Client: My target is a DUF6841 domain-containing protein: MAREPHLESMLPQAQPDDDLGVQNFLDRFGKALTAGDGAAIADMWETPAFVLGDGMARAVNSREEVEAFFAGAKDQYNELGITDTRPQIVRLDEINDHLVMVRVRWPYLDVQGMERGAETSTYTLTREGDGAWKFRITVMQGAEKPN

The starting design is an 85-residue minibinder: MSEEMKEFVLEFMMEFLEFLAEMFGQEFEDPEEIKKMLREFSPDQMFEVIFKMMDKVVEKKQNGEPIDIEEALLEIIEEVKEESQ

How does it sit?

Consultant: Two helices lie across the target's strands. On binder helix 1, Phe8 and Phe12 cover the area around target Met101, while Phe16 and Phe19 meet target Leu52. On helix 3, Phe47 and Phe51 rest against target Leu99 and Thr124. Both helices touch target Phe50. Every structure and effect here is a prediction, unconfirmed by experiment.

Client: What does F8E do to the binder?

Consultant: It is computed to be strongly unfavorable. Binder Phe8 lies against target Arg91, Asp93, Met101 and Arg103, and the mutant has no reliable placement. Despite the arginines, this site probably needs a broad ring more than a negative charge.

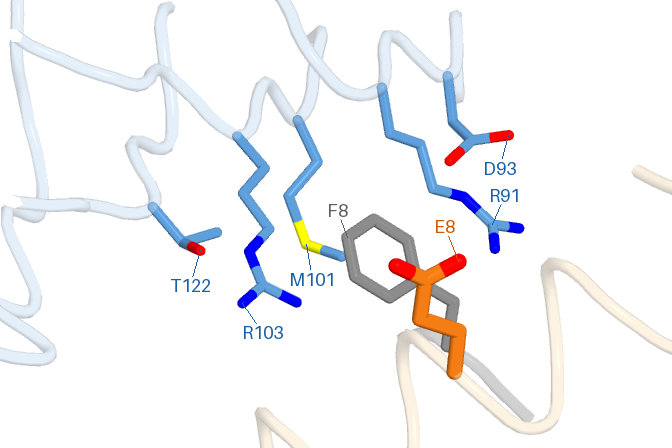
F8E overlaid on the parent's pose near target Arg91, Met101 and Arg103, with the old side chain gray, the new orange and target residues blue. In every panel, a dashed line is a polar contact in that particular model; the description keeps to bonds found in a majority of the models.

Client: And F8W?

Consultant: This change is computed to be favorable, and the mutant becomes the parent sequence. Tryptophan keeps the old contacts and adds target Val102, although binder Val9 leaves target Met101. The larger ring plausibly covers the strands more fully.

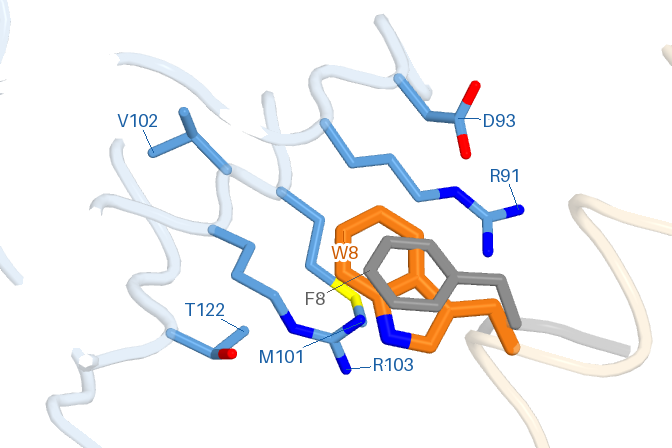
F8W beside target Met101, Val102 and Arg103.

Client: What about E4D with F12A?

Consultant: The pair is computed to be strongly unfavorable, leaving the binding mode uncertain. In the parent sequence, Glu4 makes a backbone hydrogen bond with target Arg91, and Phe12 touches target Met101, Ile137 and Val139. Either change could be responsible.

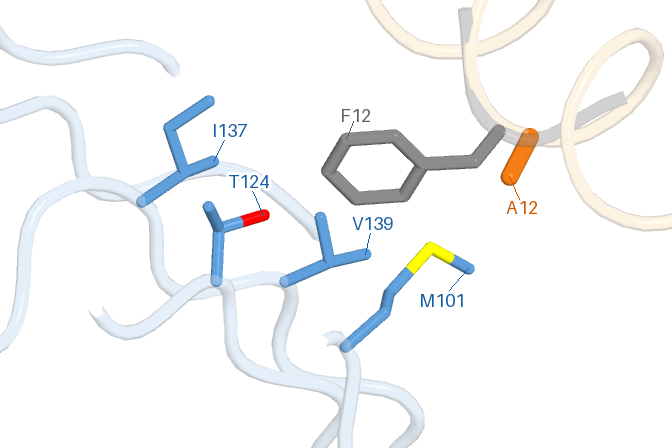
F12A overlaid on the parent's pose near target Met101, Ile137 and Val139.

Client: How does M5R fare?

Consultant: It is computed to be neutral and is not kept. Arginine retains methionine's contact with target Asp93 but loses target Ile95, and binder Glu4 loses its hydrogen bond.

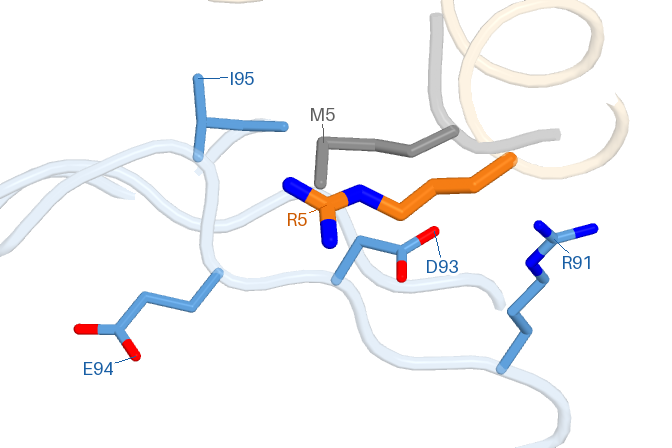
M5R near target Asp93 and Ile95.

Client: And F19Y?

Consultant: Tyrosine is computed to be favorable and joins the parent sequence. Both rings meet target Leu52 and Gly53, so the contacts leave the gain unexplained.

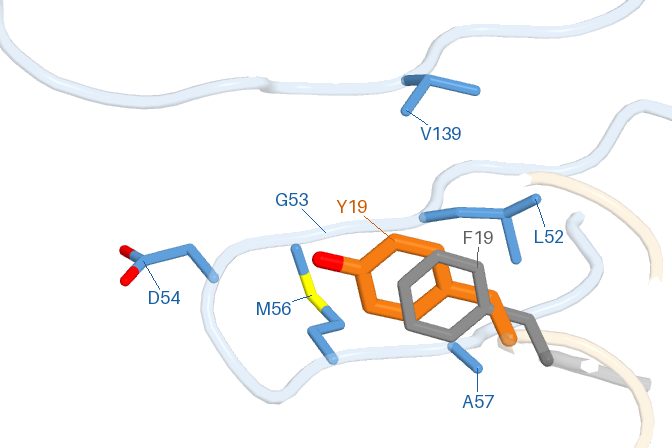
F19Y beside target Leu52, Gly53 and Ala57.

Client: What if M5R comes with F28L?

Consultant: Together they are computed to be favorable, and both carry forward. Binder Arg5 again gives up target Ile95, but now forms a salt bridge with target Asp93. Binder position 28, in a loop, has no lasting target contact before or after. Since M5R alone is neutral in an earlier parent sequence, the bridge cannot simply take the credit.

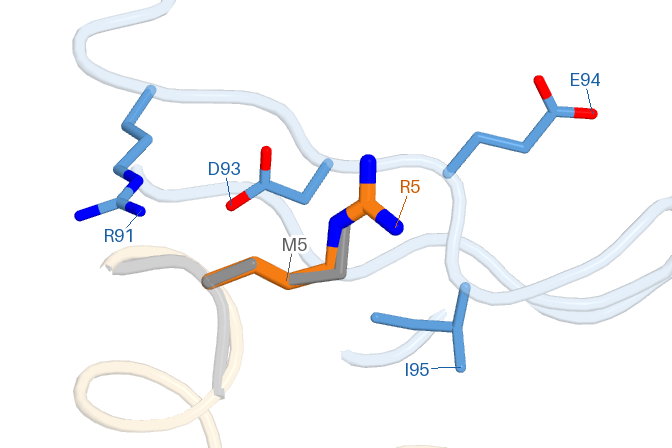
M5R with target Arg91, Asp93 and Ile95.

Client: R5N with F12M?

Consultant: That mutant is computed to be strongly unfavorable. Binder Asn5 trades the salt bridge for hydrogen bonds to target Arg91 and Asp93, while binder Met12 misses target Ile137, which phenylalanine reaches. Both losses may matter.

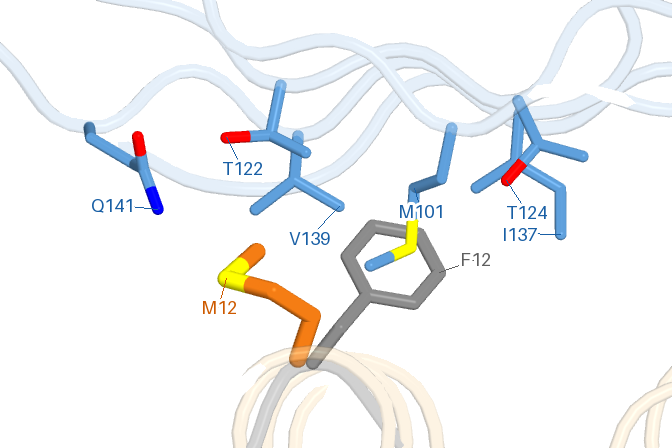
F12M among target Met101, Thr122, Ile137 and Val139.

Client: And F12M with F47Y?

Consultant: This combination is computed to be unfavorable. Methionine again misses target Ile137. Binder Tyr47 keeps the old ring's contacts and adds a hydrogen bond to target Thr124, but its own effect cannot be separated.

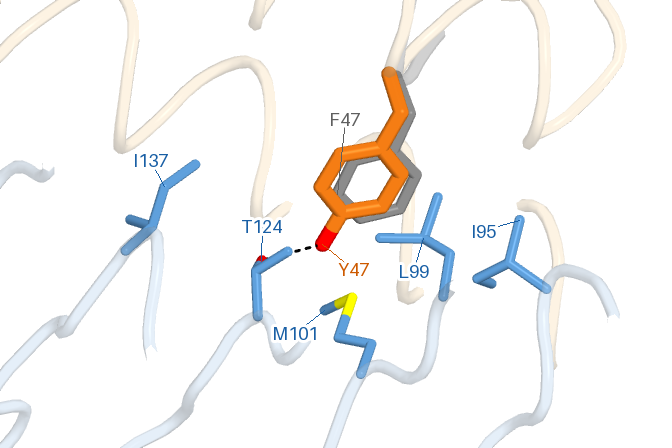
F47Y near target Ile95, Leu99 and Thr124.

Client: What happens with W8E?

Consultant: Glutamate is computed to be strongly unfavorable. The ring spanning target Arg91, Met101 and Arg103 is gone, and no dependable arrangement emerges. As with F8E, a small charged group seems a poor substitute for aromatic surface.

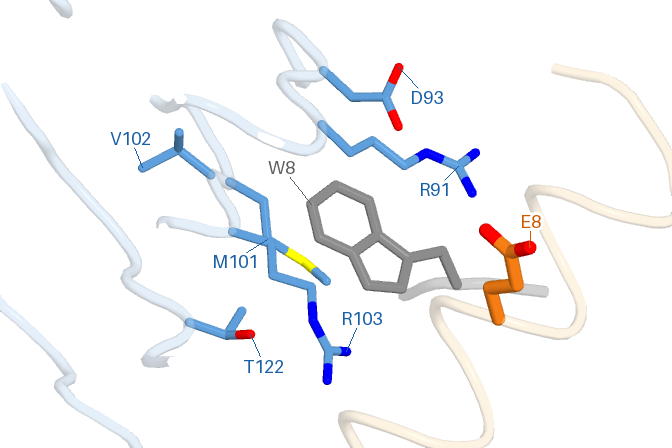
W8E overlaid on the parent's pose near target Arg91, Met101 and Arg103.

Client: E4K plus F12L?

Consultant: These changes are computed to be strongly unfavorable, and the binder cannot be placed with confidence. Lysine might repel target Arg91, the partner of binder Glu4, and leucine might fit poorly between target Met101 and Ile137. Neither is isolated here.

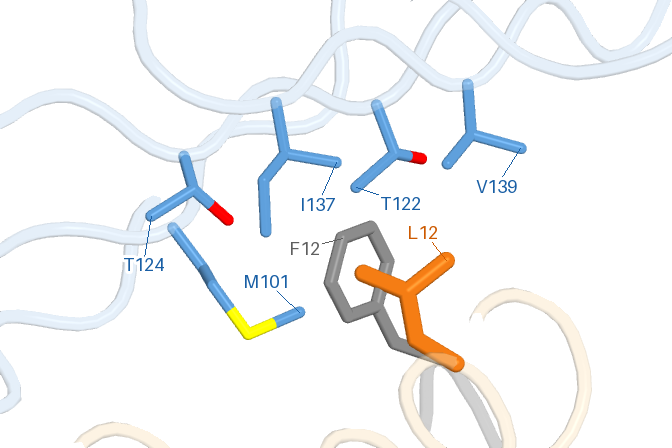
F12L near target Met101, Ile137 and Val139.

Client: How about F51Y?

Consultant: It is computed to be unfavorable. The ring still meets target Leu99 and Arg136, and adds target Ile137 and a hydrogen bond to target Thr124, while binder Glu4 loses its hydrogen bond. Burying a hydroxyl may cost more than the new bond repays.

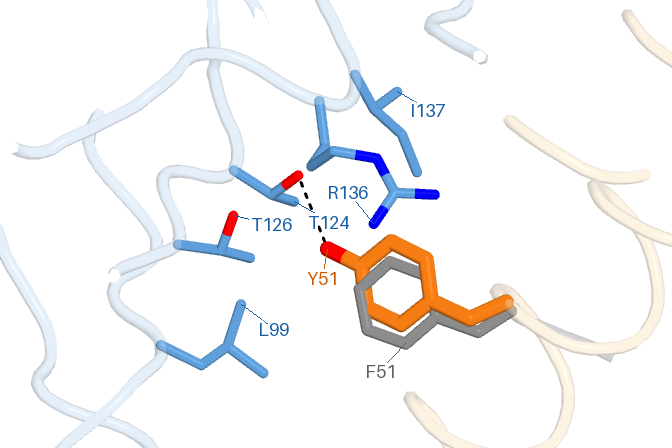
F51Y among target Leu99, Thr124 and Arg136.

Client: And E15D?

Consultant: The effect is computed to be negligible, so the parent sequence stands. The shorter side chain loses its hold on target Val139, suggesting that this contact matters little.

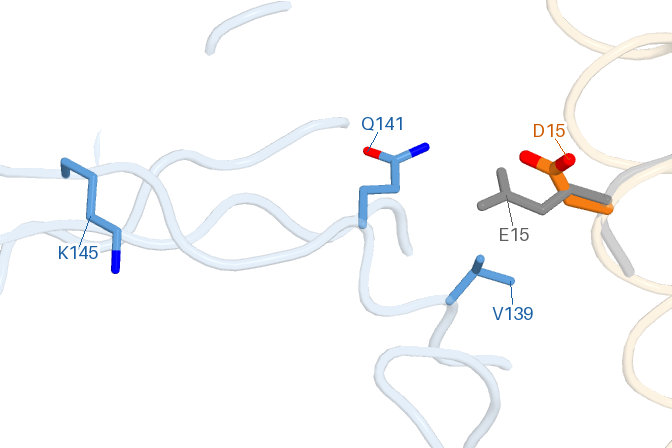
E15D near target Val139 and Gln141.

Client: What of L20V with D44E?

Consultant: The pair is computed to be favorable and enters the parent sequence. Binder Val20 touches target Phe50 as leucine does. Binder Glu44 keeps the hydrogen bond to target Asn96 and now also rests against it. Binder Tyr19 and Pro43 gain target Ala57 and Ile95, respectively. The helices may settle more snugly, through either change or both.

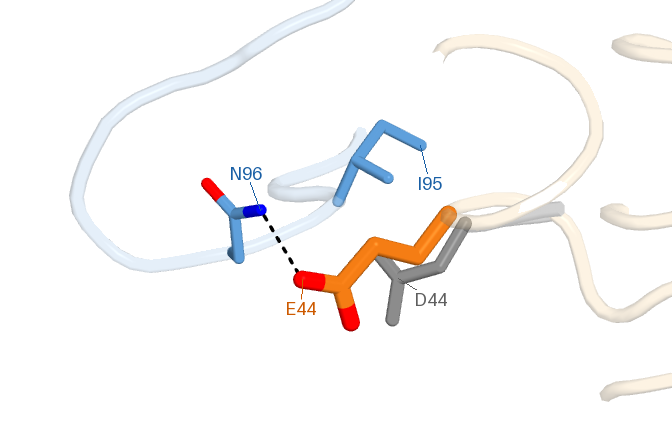
D44E beside target Ile95 and Asn96.

Client: What does F12G do?

Consultant: Glycine is computed to be unfavorable. It only grazes target Met101, whereas the ring also reaches target Thr122, Ile137 and Val139. This single change supports a role for the ring, though glycine may also loosen the helix. The drop is smaller than for several earlier pairs involving this position, so their partner changes may contribute.

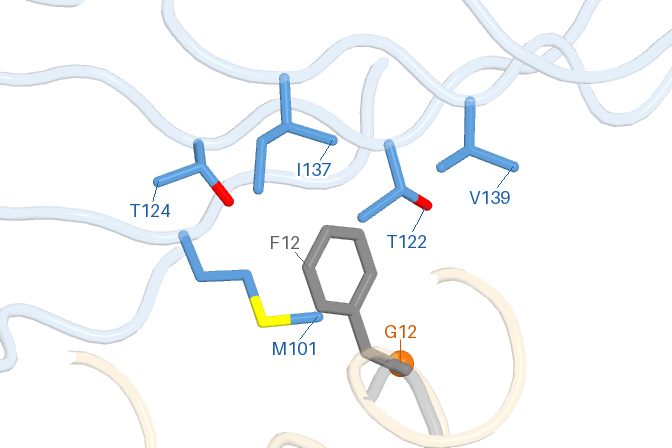
F12G with target Met101, Thr122, Ile137 and Val139.

Client: And F16Y?

Consultant: That one is computed to be neutral and is not adopted. Either ring lies against target Phe50, Leu52 and Ile137, apparently with room for the hydroxyl.

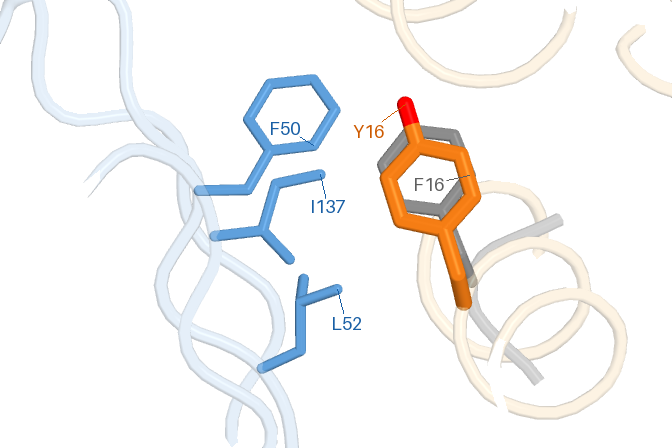
F16Y beside target Phe50, Leu52 and Ile137.

Client: E44S together with F51M?

Consultant: The mutant is computed to be unfavorable. Serine keeps only the hydrogen bond to target Asn96, and methionine merely brushes target Leu99, Thr124 and Arg136, where phenylalanine sits closely. Looser packing at either site could explain it.

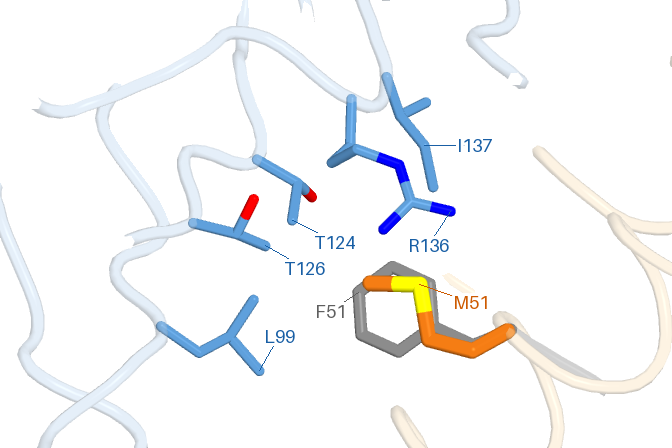
F51M near target Leu99, Thr124 and Arg136.

Client: What about M37K?

Consultant: It is computed to be neutral, leaving the parent sequence unchanged. Neither side chain, on binder helix 2, steadily touches the target. Binder Tyr19 loses target Ala57 and binder Glu44 sits less closely on target Asn96, at no evident cost.

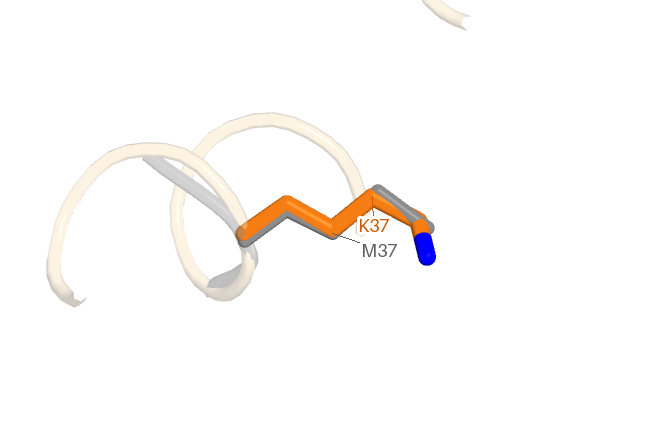
M37K, with no target residue close enough to draw.

Client: Which design comes out best overall?

Consultant: The one carrying M5R, F8W, F19Y, L20V, F28L and D44E: MSEERKEWVLEFMMEFLEYVAEMFGQELEDPEEIKKMLREFSPEQMFEVIFKMMDKVVEKKQNGEPIDIEEALLEIIEEVKEESQ

It is computed to be far more favorable than the start, with a confidently predicted interface.

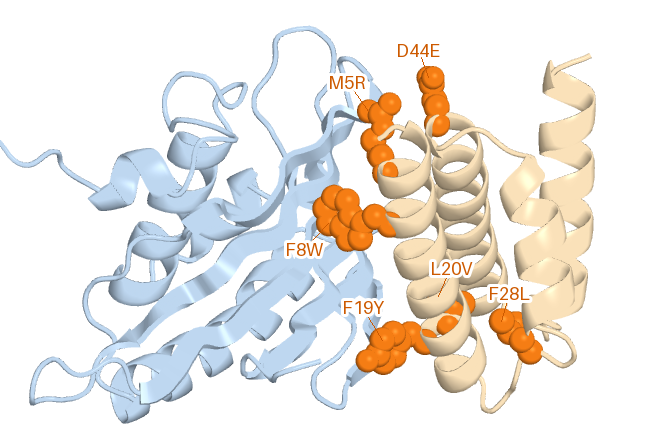
The final complex, with the target pale blue, the binder pale orange and side chains that differ from the start as orange spheres.

Client: So what does this target want from a binder?

Consultant: The predictions favor aromatic side chains spread across its strands. On binder helix 1, that means tryptophan at 8 over target Met101 to Arg103, phenylalanine at 12 reaching target Ile137, phenylalanine or tyrosine at 16, and tyrosine at 19 by target Leu52. On helix 3, phenylalanines at 47 and 51 cover target Leu99 and Thr124. Nonpolar binder Val20, Met23, Met54, Val57 and Val58 surround target Phe50, though only position 20 is varied.

Binder Arg5 by target Asp93 and binder Glu44 by target Asn96 supply polar partners. Each gains only as part of a pair, and the salt bridge is absent from the final model.

The predictions argue against glutamate at binder position 8, removing the ring at 12, and adding a hydroxyl at 51, even when it makes a new hydrogen bond.